Engineer: The target is the Activator of Hsp90 ATPase homologue 1/2-like C-terminal domain-containing protein from Actinomycetes.

Target sequence: MVQLLGCRRANRLSLREGAEMATENPAAVADTEELTVRRTIRIAAPREKVWAAVTEPAHISRWFAATVLDPQGDGSITFEGYGTVPLRVAAIDPQDSVTYLWNNDDNLGVHPAEVDEASATRFTFTLADDQDGTRLTVVESGFGATSDPAANVQSHRQGWTDELDKLVALLEDGVELAGARA

Starting minibinder: MKIAKIYAENKEEIYERFKEQIDSDLLPYLAIAYNVLVNYPDLSDEEAKEKIIEEVRDIHIVYSGEDLTEEDIELLEKLFDKIKEIIEEYAKER

In silico complex, binder last:
């Protein structure tokens, strides 16, 4: 008990004083030759909470956008004021990584009703322990099959930068039930 | 008439009606309703309502550490009544 308390106190103090830059997560980075977007963030939350937040539709819906998935892993995600894109769980390694496919081409005004693998991009969330928190990495790839790969790489780079900050805020600060005041 | 079965068979068209008729601030709860109705199409209407509220409660506890208030539950019950109304109107049009 005392040993654990002392470690937590020292870690929290170090994070507060010397880690202001370290608690500011870097923006997503585009690789314009490989046509990928990558972002690595640290979240001061347990691994199982981060895992639920990126795999369970009800949890994804709290930070990202309204997400629905059927038992086969097929569904969609609806961005308020924009539209609905199809979504599919392509691979899952429980507590370690999850890969999705989607047709989220920002240059198109209409998206297919179901995932079209030929033009889909894929994104993978990968988790790792980071002391008393969790490190999450997203990598999205496959932009070459989109209508404008360079434009989509840049818009998705901005999207992962903005949206994952919302995930950090949810898991570190929490949110109240939306619509309770309706 | 079981709204979960009607919804599961017509989910894309009915979800569009939810998005059109229900405040966009409630989209996360509509997504929860979608997932319950699609994954449990044999629930009675009351069982579906209870399941949706339970799932919202579970998520709320995960992120806030607190249970839903009576006001929260009343809001969710009104939302379910609206969802049921939309699904039933859809069924009458067919």
């Amino acid at each position: 008990m005392v040993q654990l308390l002392g470690c937590r106190r020292a870690n929290r103090l170090s994070l507060r004083e010397g880690a202001e830059m370290a608690t500011e997560n870097p923006a997503a980075v585009a690789d314009t030759e490989e046509l990928t977007v990558r972002r690595t963030i640290r979240i001061a939350a347990p691994r199982e909470k981060v895992w639920a937040a990126v795999t369970e539709p009800a949890h994804i819906s709290r930070w990202f956008a309204a997400t629905v998935l059927d038992p086969q892993g097929d569904g969609s995600i609806t961005f308020e004021g924009y539209g609905t894109v199809p979504l599919r769980v392509a691979a899952i390694d429980p507590q370690d990584s999850v890969t999705y496919l989607w047709n989220n081409d920002d240059n198109l005004g209409v998206h297919p009703a179901e995932v079209d693998e030929a033009s889909a991009t894929r994104f993978t969330f990968t988790l790792a322990d980071d002391q008393d928190g969790t490190r999450l990495t997203v990598v999205e790839s496959g932009f070459g099959a989109t209508s404008d790969p360079a434009a989509n790489v840049q818009s998705h780079r901005q999207g992962w930068t903005d949206e994952l900050d919302k995930l950090v805020a949810l898991l570190e600060d929490g949110v109240e039930l939306a619509g309770a005041r309706a | 008439m079981k709204i979960a079965k009607i919804y599961a068979e017509n989910k894309e068209e009915i979800y569009e009606r939810f998005k059109e008729q229900i405040d966009s601030d409630l989209l996360p709860y509509l997504a929860i309703a979608y997932n319950v109705l699609v994954n449990y199409p044999d629930l009675s209407d009351e069982e579906a309502k209870e399941k949706i509220i339970e799932e919202v409660r579970d998520i709320h506890i995960v992120y806030s550490g607190e249970d839903l208030t009576e006001e929260d539950i009343e809001l969710l019950e009104k939302l379910f009544d609206k969802i049921k109304e939309i699904i039933e109107e859809y069924a009458k049009e067919r």

Analyst: Every structure and outcome here is a computed prediction, with no binding measurements behind it.

Engineer: The first step is Ile59Tyr, in the binder's third helix. What happens?

Analyst: The isoleucine rests against target Ala58, His59 and Arg62. Tyrosine is expected to reduce affinity greatly, so the starting design remains the current lead. No reliable binding arrangement emerges, perhaps because the ring cannot fit where isoleucine sits.

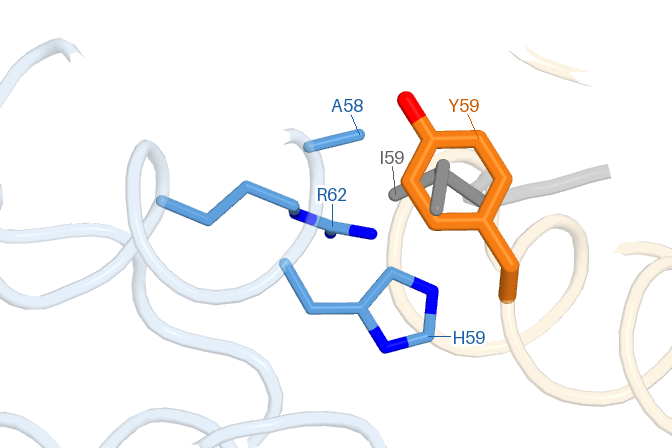
Ile59Tyr beside target Ala58, His59 and Arg62, with the old side chain gray, the new one orange and target residues blue. Each close-up shows one of several predicted models, with close polar atoms joined by dashes; a bond that most other predictions lack is treated as absent in the text.

Engineer: In helix 2, binder Ala31 touches target Ala66. How does Ala31Met fare?

Analyst: It is strongly disfavored by the calculation and is dropped. The binder's placement becomes uncertain, which suggests too little room for a long side chain.

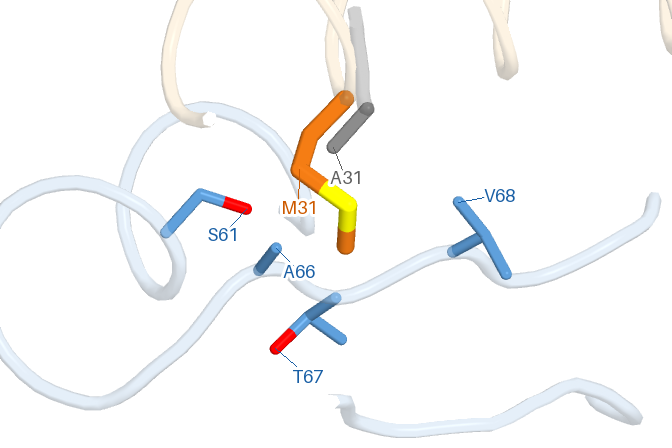
Ala31Met laid onto the earlier pose, with target Ser61, Ala66, Thr67 and Val68.

Engineer: And Tyr29Glu? That helix 2 tyrosine lies against target Leu177 and Ala178, hydrogen bonding to the latter's backbone.

Analyst: The predicted effect is large and positive, making this the current lead. The binder shifts and Glu29 meets target Leu5, while binder Asp25 gains contact with target Gln3, and binder Tyr63 with target Arg62. A smaller, charged side chain may allow better seating overall.

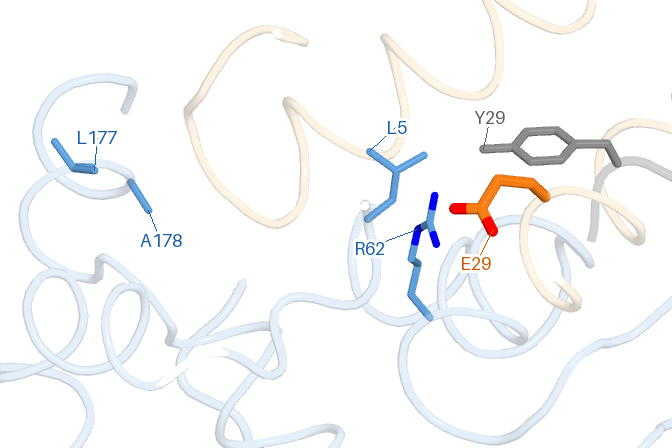
Tyr29Glu with target Leu5, Arg62, Leu177 and Ala178.

Engineer: With Glu29 carried forward, binder Leu75 in helix 4 contacts target Leu4. What about Leu75Ala?

Analyst: It is predicted to be harmless but no advance, so the current lead stands. Alanine touches target Val2 instead, and the leucine's contact seems dispensable.

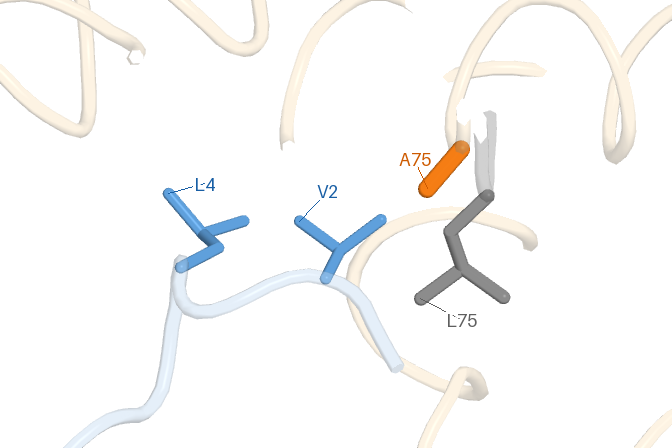
Leu75Ala with target Val2 and Leu4.

Engineer: What does Ile59Arg do where the binder's isoleucine meets target Ala58, His59 and Arg62?

Analyst: The variant is far inferior by the score, and isoleucine stays. As with tyrosine, there is no convincing pose. This patch probably prefers a compact hydrocarbon, and target Arg62 may also repel the added positive charge.

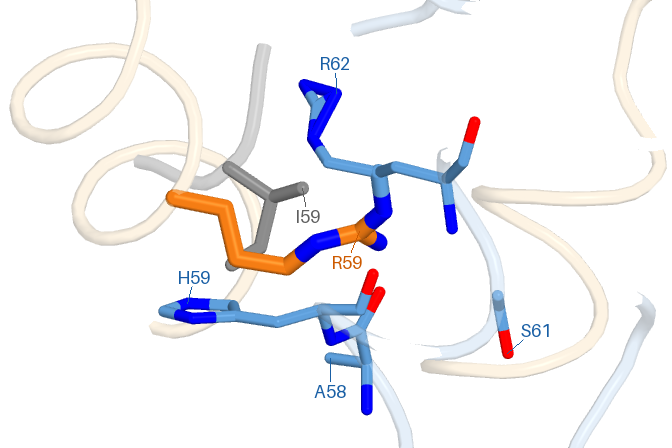
Ile59Arg with target Ala58, His59, Ser61 and Arg62.

Engineer: Binder Tyr15, in helix 1, leans on target Val68. How does Tyr15Phe compare?

Analyst: Removing the hydroxyl is predicted to be very harmful, so it is retained. Phenylalanine only grazes target Thr78, and binder Asp25 loses target Gln3. The hydroxyl might help position the ring, but the contacts don't explain so large an effect.

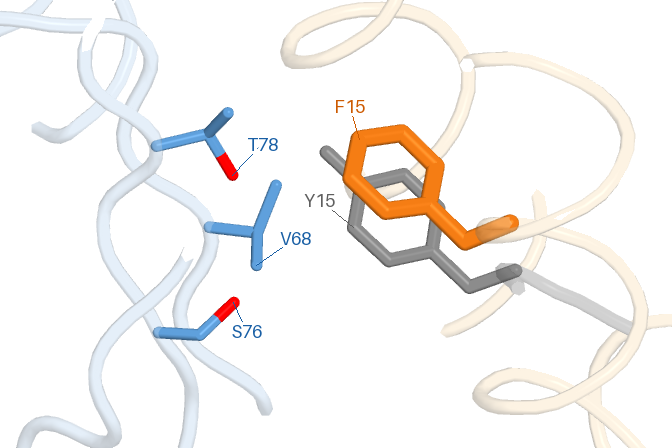
Tyr15Phe with target Val68, Ser76 and Thr78.

Engineer: Binder Glu29 now sits against target Leu5. What follows from Glu29Leu?

Analyst: It is expected to reduce affinity, and the current lead keeps glutamate. The pose moves, bringing Leu29 to target Leu13. Binder Pro28 gains target Ser14, and binder Asn35 gains target Val68 and a hydrogen bond to Thr67's backbone, but binder Asp25 loses target Gln3. With tyrosine also trailing glutamate, hydrophobic groups here may encourage less suitable seating.

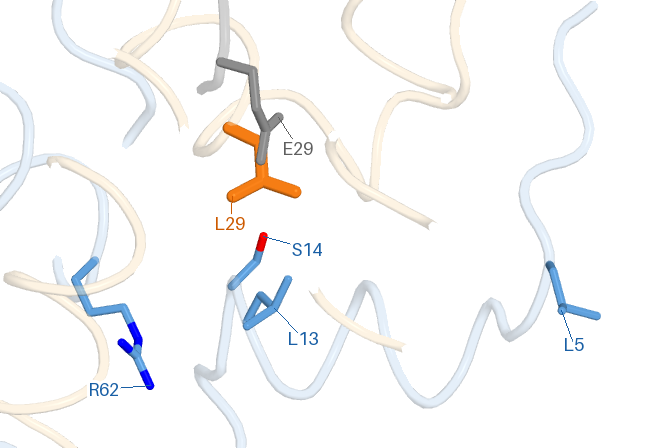
Glu29Leu with target Leu5, Leu13, Ser14 and Arg62.

Engineer: How about Ala31Thr, at the binder alanine facing target Ala66?

Analyst: The calculation disfavors it, so alanine stays. Threonine hydrogen bonds to target Ser61 and touches Ala66, Thr67 and Val68, while binder Leu27 also reaches target Ala66. However, binder Lys11 loses its packing against target Asp70, and binder Asp25 leaves target Gln3 and the like-charged Glu80. The extra bulk may buy local contacts at a cost elsewhere.

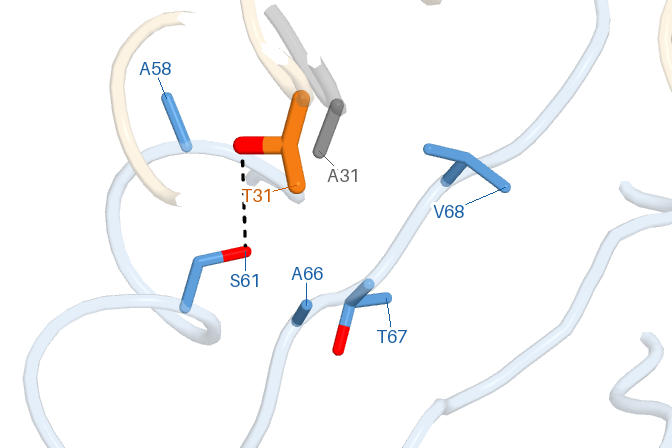
Ala31Thr with target Ala58, Ser61, Ala66, Thr67 and Val68.

Engineer: Next door, binder Ile32 covers target Ala58. What is the effect of Ile32Gln?

Analyst: The predicted effect is negative, and the mutation is set aside. Glutamine still reaches target Ala58, but a polar amide is probably a poorer partner for that methyl group.

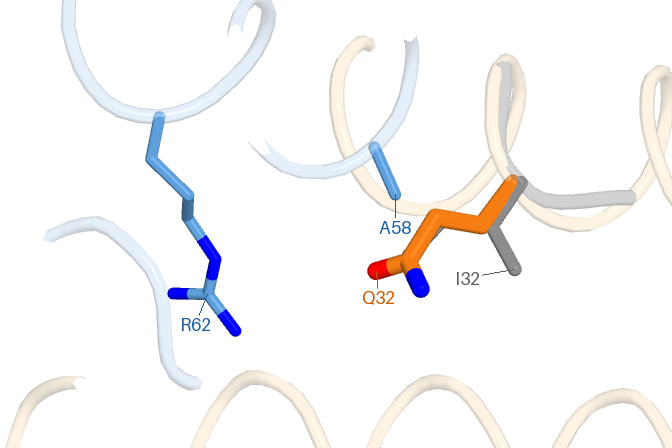
Ile32Gln with target Ala58 and Arg62.

Engineer: In helix 3, binder Tyr63 hydrogen bonds to target His59 and nestles against it, Arg62, Leu170 and Leu171. And Tyr63Leu?

Analyst: That is expected to reduce affinity sharply, leaving the current lead unchanged. The complex can no longer be predicted with confidence. Leucine lacks both the flat ring and the hydroxyl, and either loss could matter.

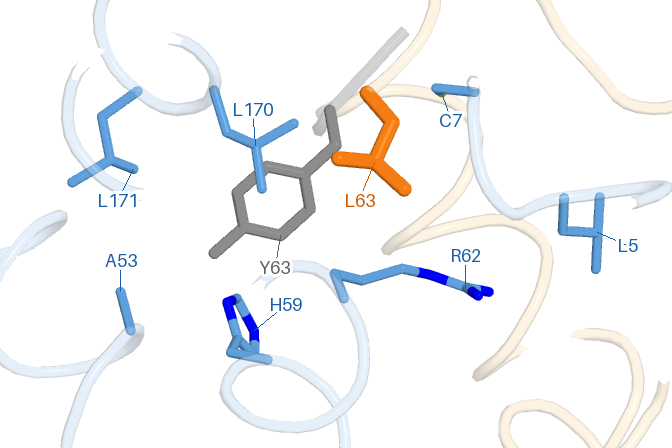
Tyr63Leu laid onto the earlier pose, with target residues including His59, Arg62, Leu170 and Leu171.

Engineer: Binder Leu27, in helix 2, contacts target Thr78. Where does Leu27Ile rank?

Analyst: It is far inferior by the score, so leucine remains. Isoleucine just brushes target Ala66, and the binder moves. Its Asn35 gains target Val68 and a hydrogen bond to Thr67's backbone, but its Lys11 and Tyr15 lose their packing against target Asp70 and Val68, respectively. Branching nearer the backbone may disturb how the helices settle.

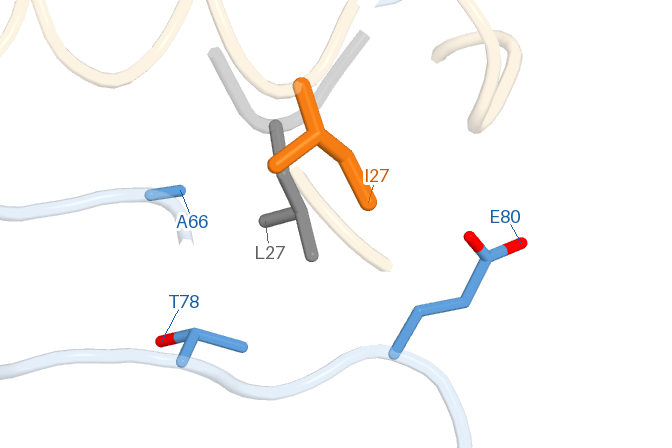
Leu27Ile with target Ala66, Thr78 and Glu80.

Engineer: What about Tyr63Met, replacing the binder ring that meets target His59, Arg62, Leu170 and Leu171?

Analyst: It is predicted to be very harmful and is not kept. Methionine, like leucine, yields no dependable pose, suggesting that hydrophobicity alone cannot replace tyrosine's shape and hydrogen bond.

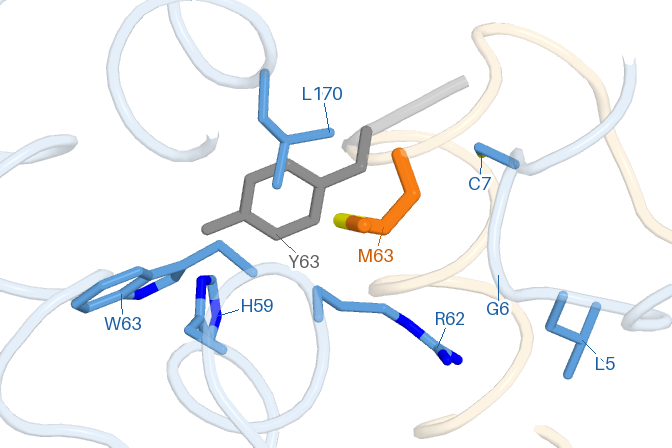
Tyr63Met laid onto the earlier pose, with target residues including His59, Arg62, Trp63 and Leu170.

Engineer: Farther along helix 2, binder Asn39 touches target Pro71. How does Asn39Val do?

Analyst: It is disfavored by the calculation, and asparagine stays. Valine keeps that contact, but the pose shifts, and binder Lys11, Asp25 and Asn35 lose packing against target Asp70, Gln3 and Pro57, respectively. A polar amide may suit this target loop better than a branched hydrocarbon.

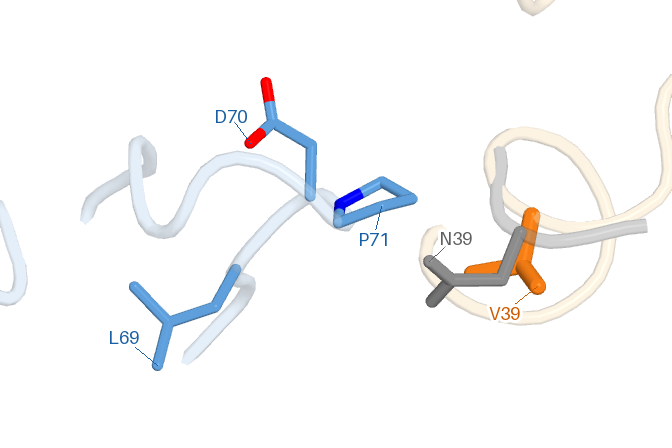
Asn39Val with target Leu69, Asp70 and Pro71.

Engineer: Ala31Gly removes the binder methyl that touches target Ala66. What is predicted?

Analyst: The predicted effect is strongly negative, so the current lead holds. No trustworthy placement appears. The methyl probably fills a small space, and glycine's flexibility may also weaken the helix.

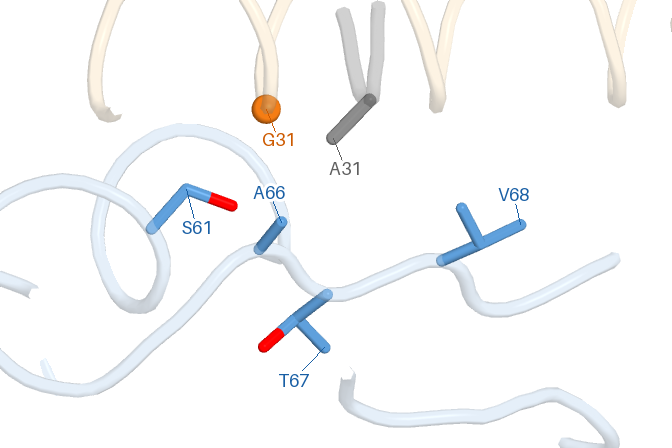
Ala31Gly with target Ser61, Ala66, Thr67 and Val68.

Engineer: And Ala31Leu, at that same contact with target Ala66?

Analyst: Leucine is expected to reduce affinity greatly and is dropped. The binding mode is again unresolved, probably through crowding. Alanine outranks both the smaller and the larger replacements, implying a tight size requirement.

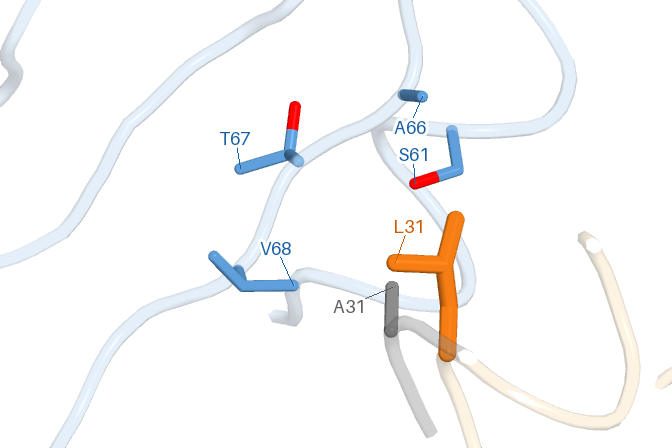
Ala31Leu with target Ser61, Ala66, Thr67 and Val68.

Engineer: Binder Tyr34, also in helix 2, rests on target Val68. What does Tyr34Ala do?

Analyst: It is expected to enhance affinity greatly, and joins Glu29 in the current lead. Alanine still touches target Val68. Binder Leu27 gains target Glu80, and binder Lys11 and Asn35 gain hydrogen bonds to the target backbone at Asp74 and Thr67, respectively. That lysine loses packing against target Asp70 but keeps their salt bridge. Removing the ring may let neighboring groups approach more closely.

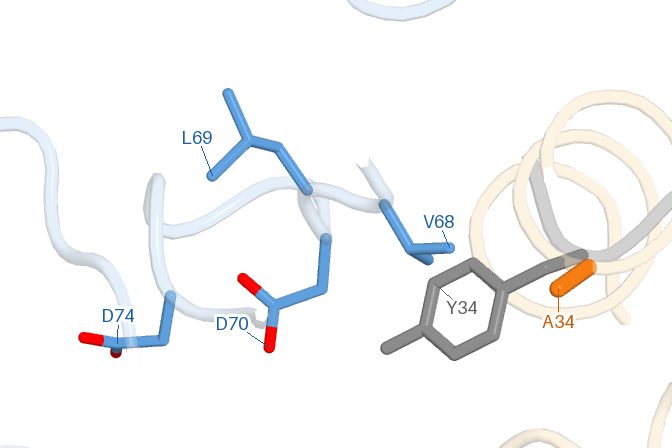
Tyr34Ala with target Val68, Leu69, Asp70 and Asp74.

Engineer: In this design, binder Leu75 only skims target Gln3 and Leu5. How does Leu75Ala compare here?

Analyst: The predicted effect is about neutral, so the current lead keeps leucine. The pose shifts and alanine has no consistent target contact, again suggesting a peripheral position.

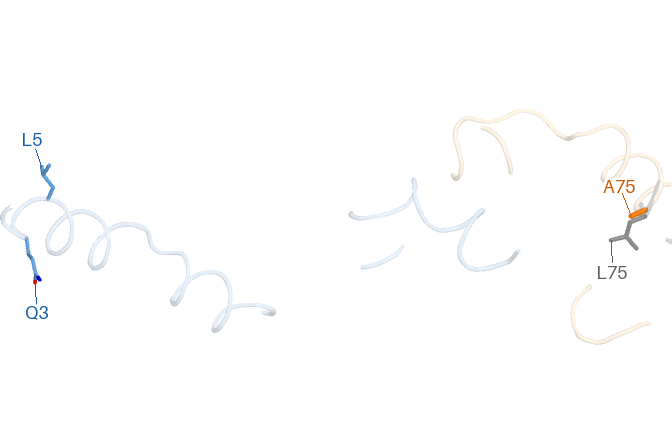
Leu75Ala with target Gln3 and Leu5.

Engineer: Which design ranks highest overall?

Analyst: The one carrying Tyr29Glu and Tyr34Ala. It is far superior to the start by the score, and its interface is confidently predicted.

Its sequence is: MKIAKIYAENKEEIYERFKEQIDSDLLPELAIAANVLVNYPDLSDEEAKEKIIEEVRDIHIVYSGEDLTEEDIELLEKLFDKIKEIIEEYAKER

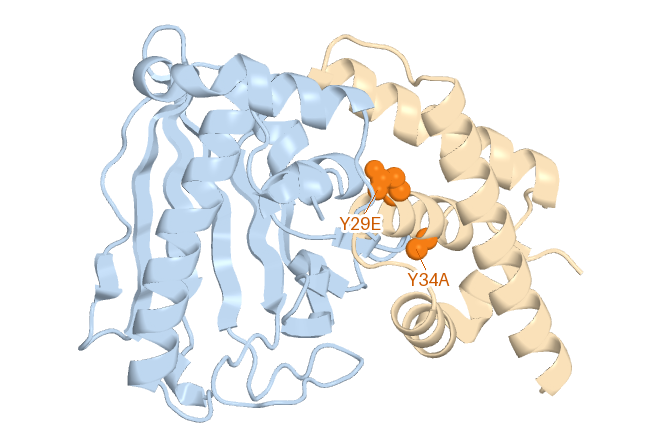
The final complex, with the target pale blue, the binder pale orange and side chains differing from the start as orange spheres.

Engineer: What does this target want from a binder?

Analyst: Against the target helix bearing Ala58, His59 and Arg62, the predictions favor compact hydrophobic isoleucines at binder positions 32 and 59, and a hydrogen-bonding tyrosine at 63. They disfavor glutamine at 32, bulky or positive replacements at 59, and nonaromatic ones at 63.

Along the target strand from Ala66 to Leu69, they favor alanine at binder positions 31 and 34, with glycine or anything larger best avoided at 31. Binder Asn35 and Asn39 supply hydrogen bonds to that strand's backbone, while binder Lys11 pairs with target Asp70.

Elsewhere on the binder, they favor glutamate over tyrosine or leucine at 29, and accept either leucine or alanine at 75. They also favor keeping Tyr15 and Leu27, where even the close relatives phenylalanine and isoleucine carry large predicted penalties.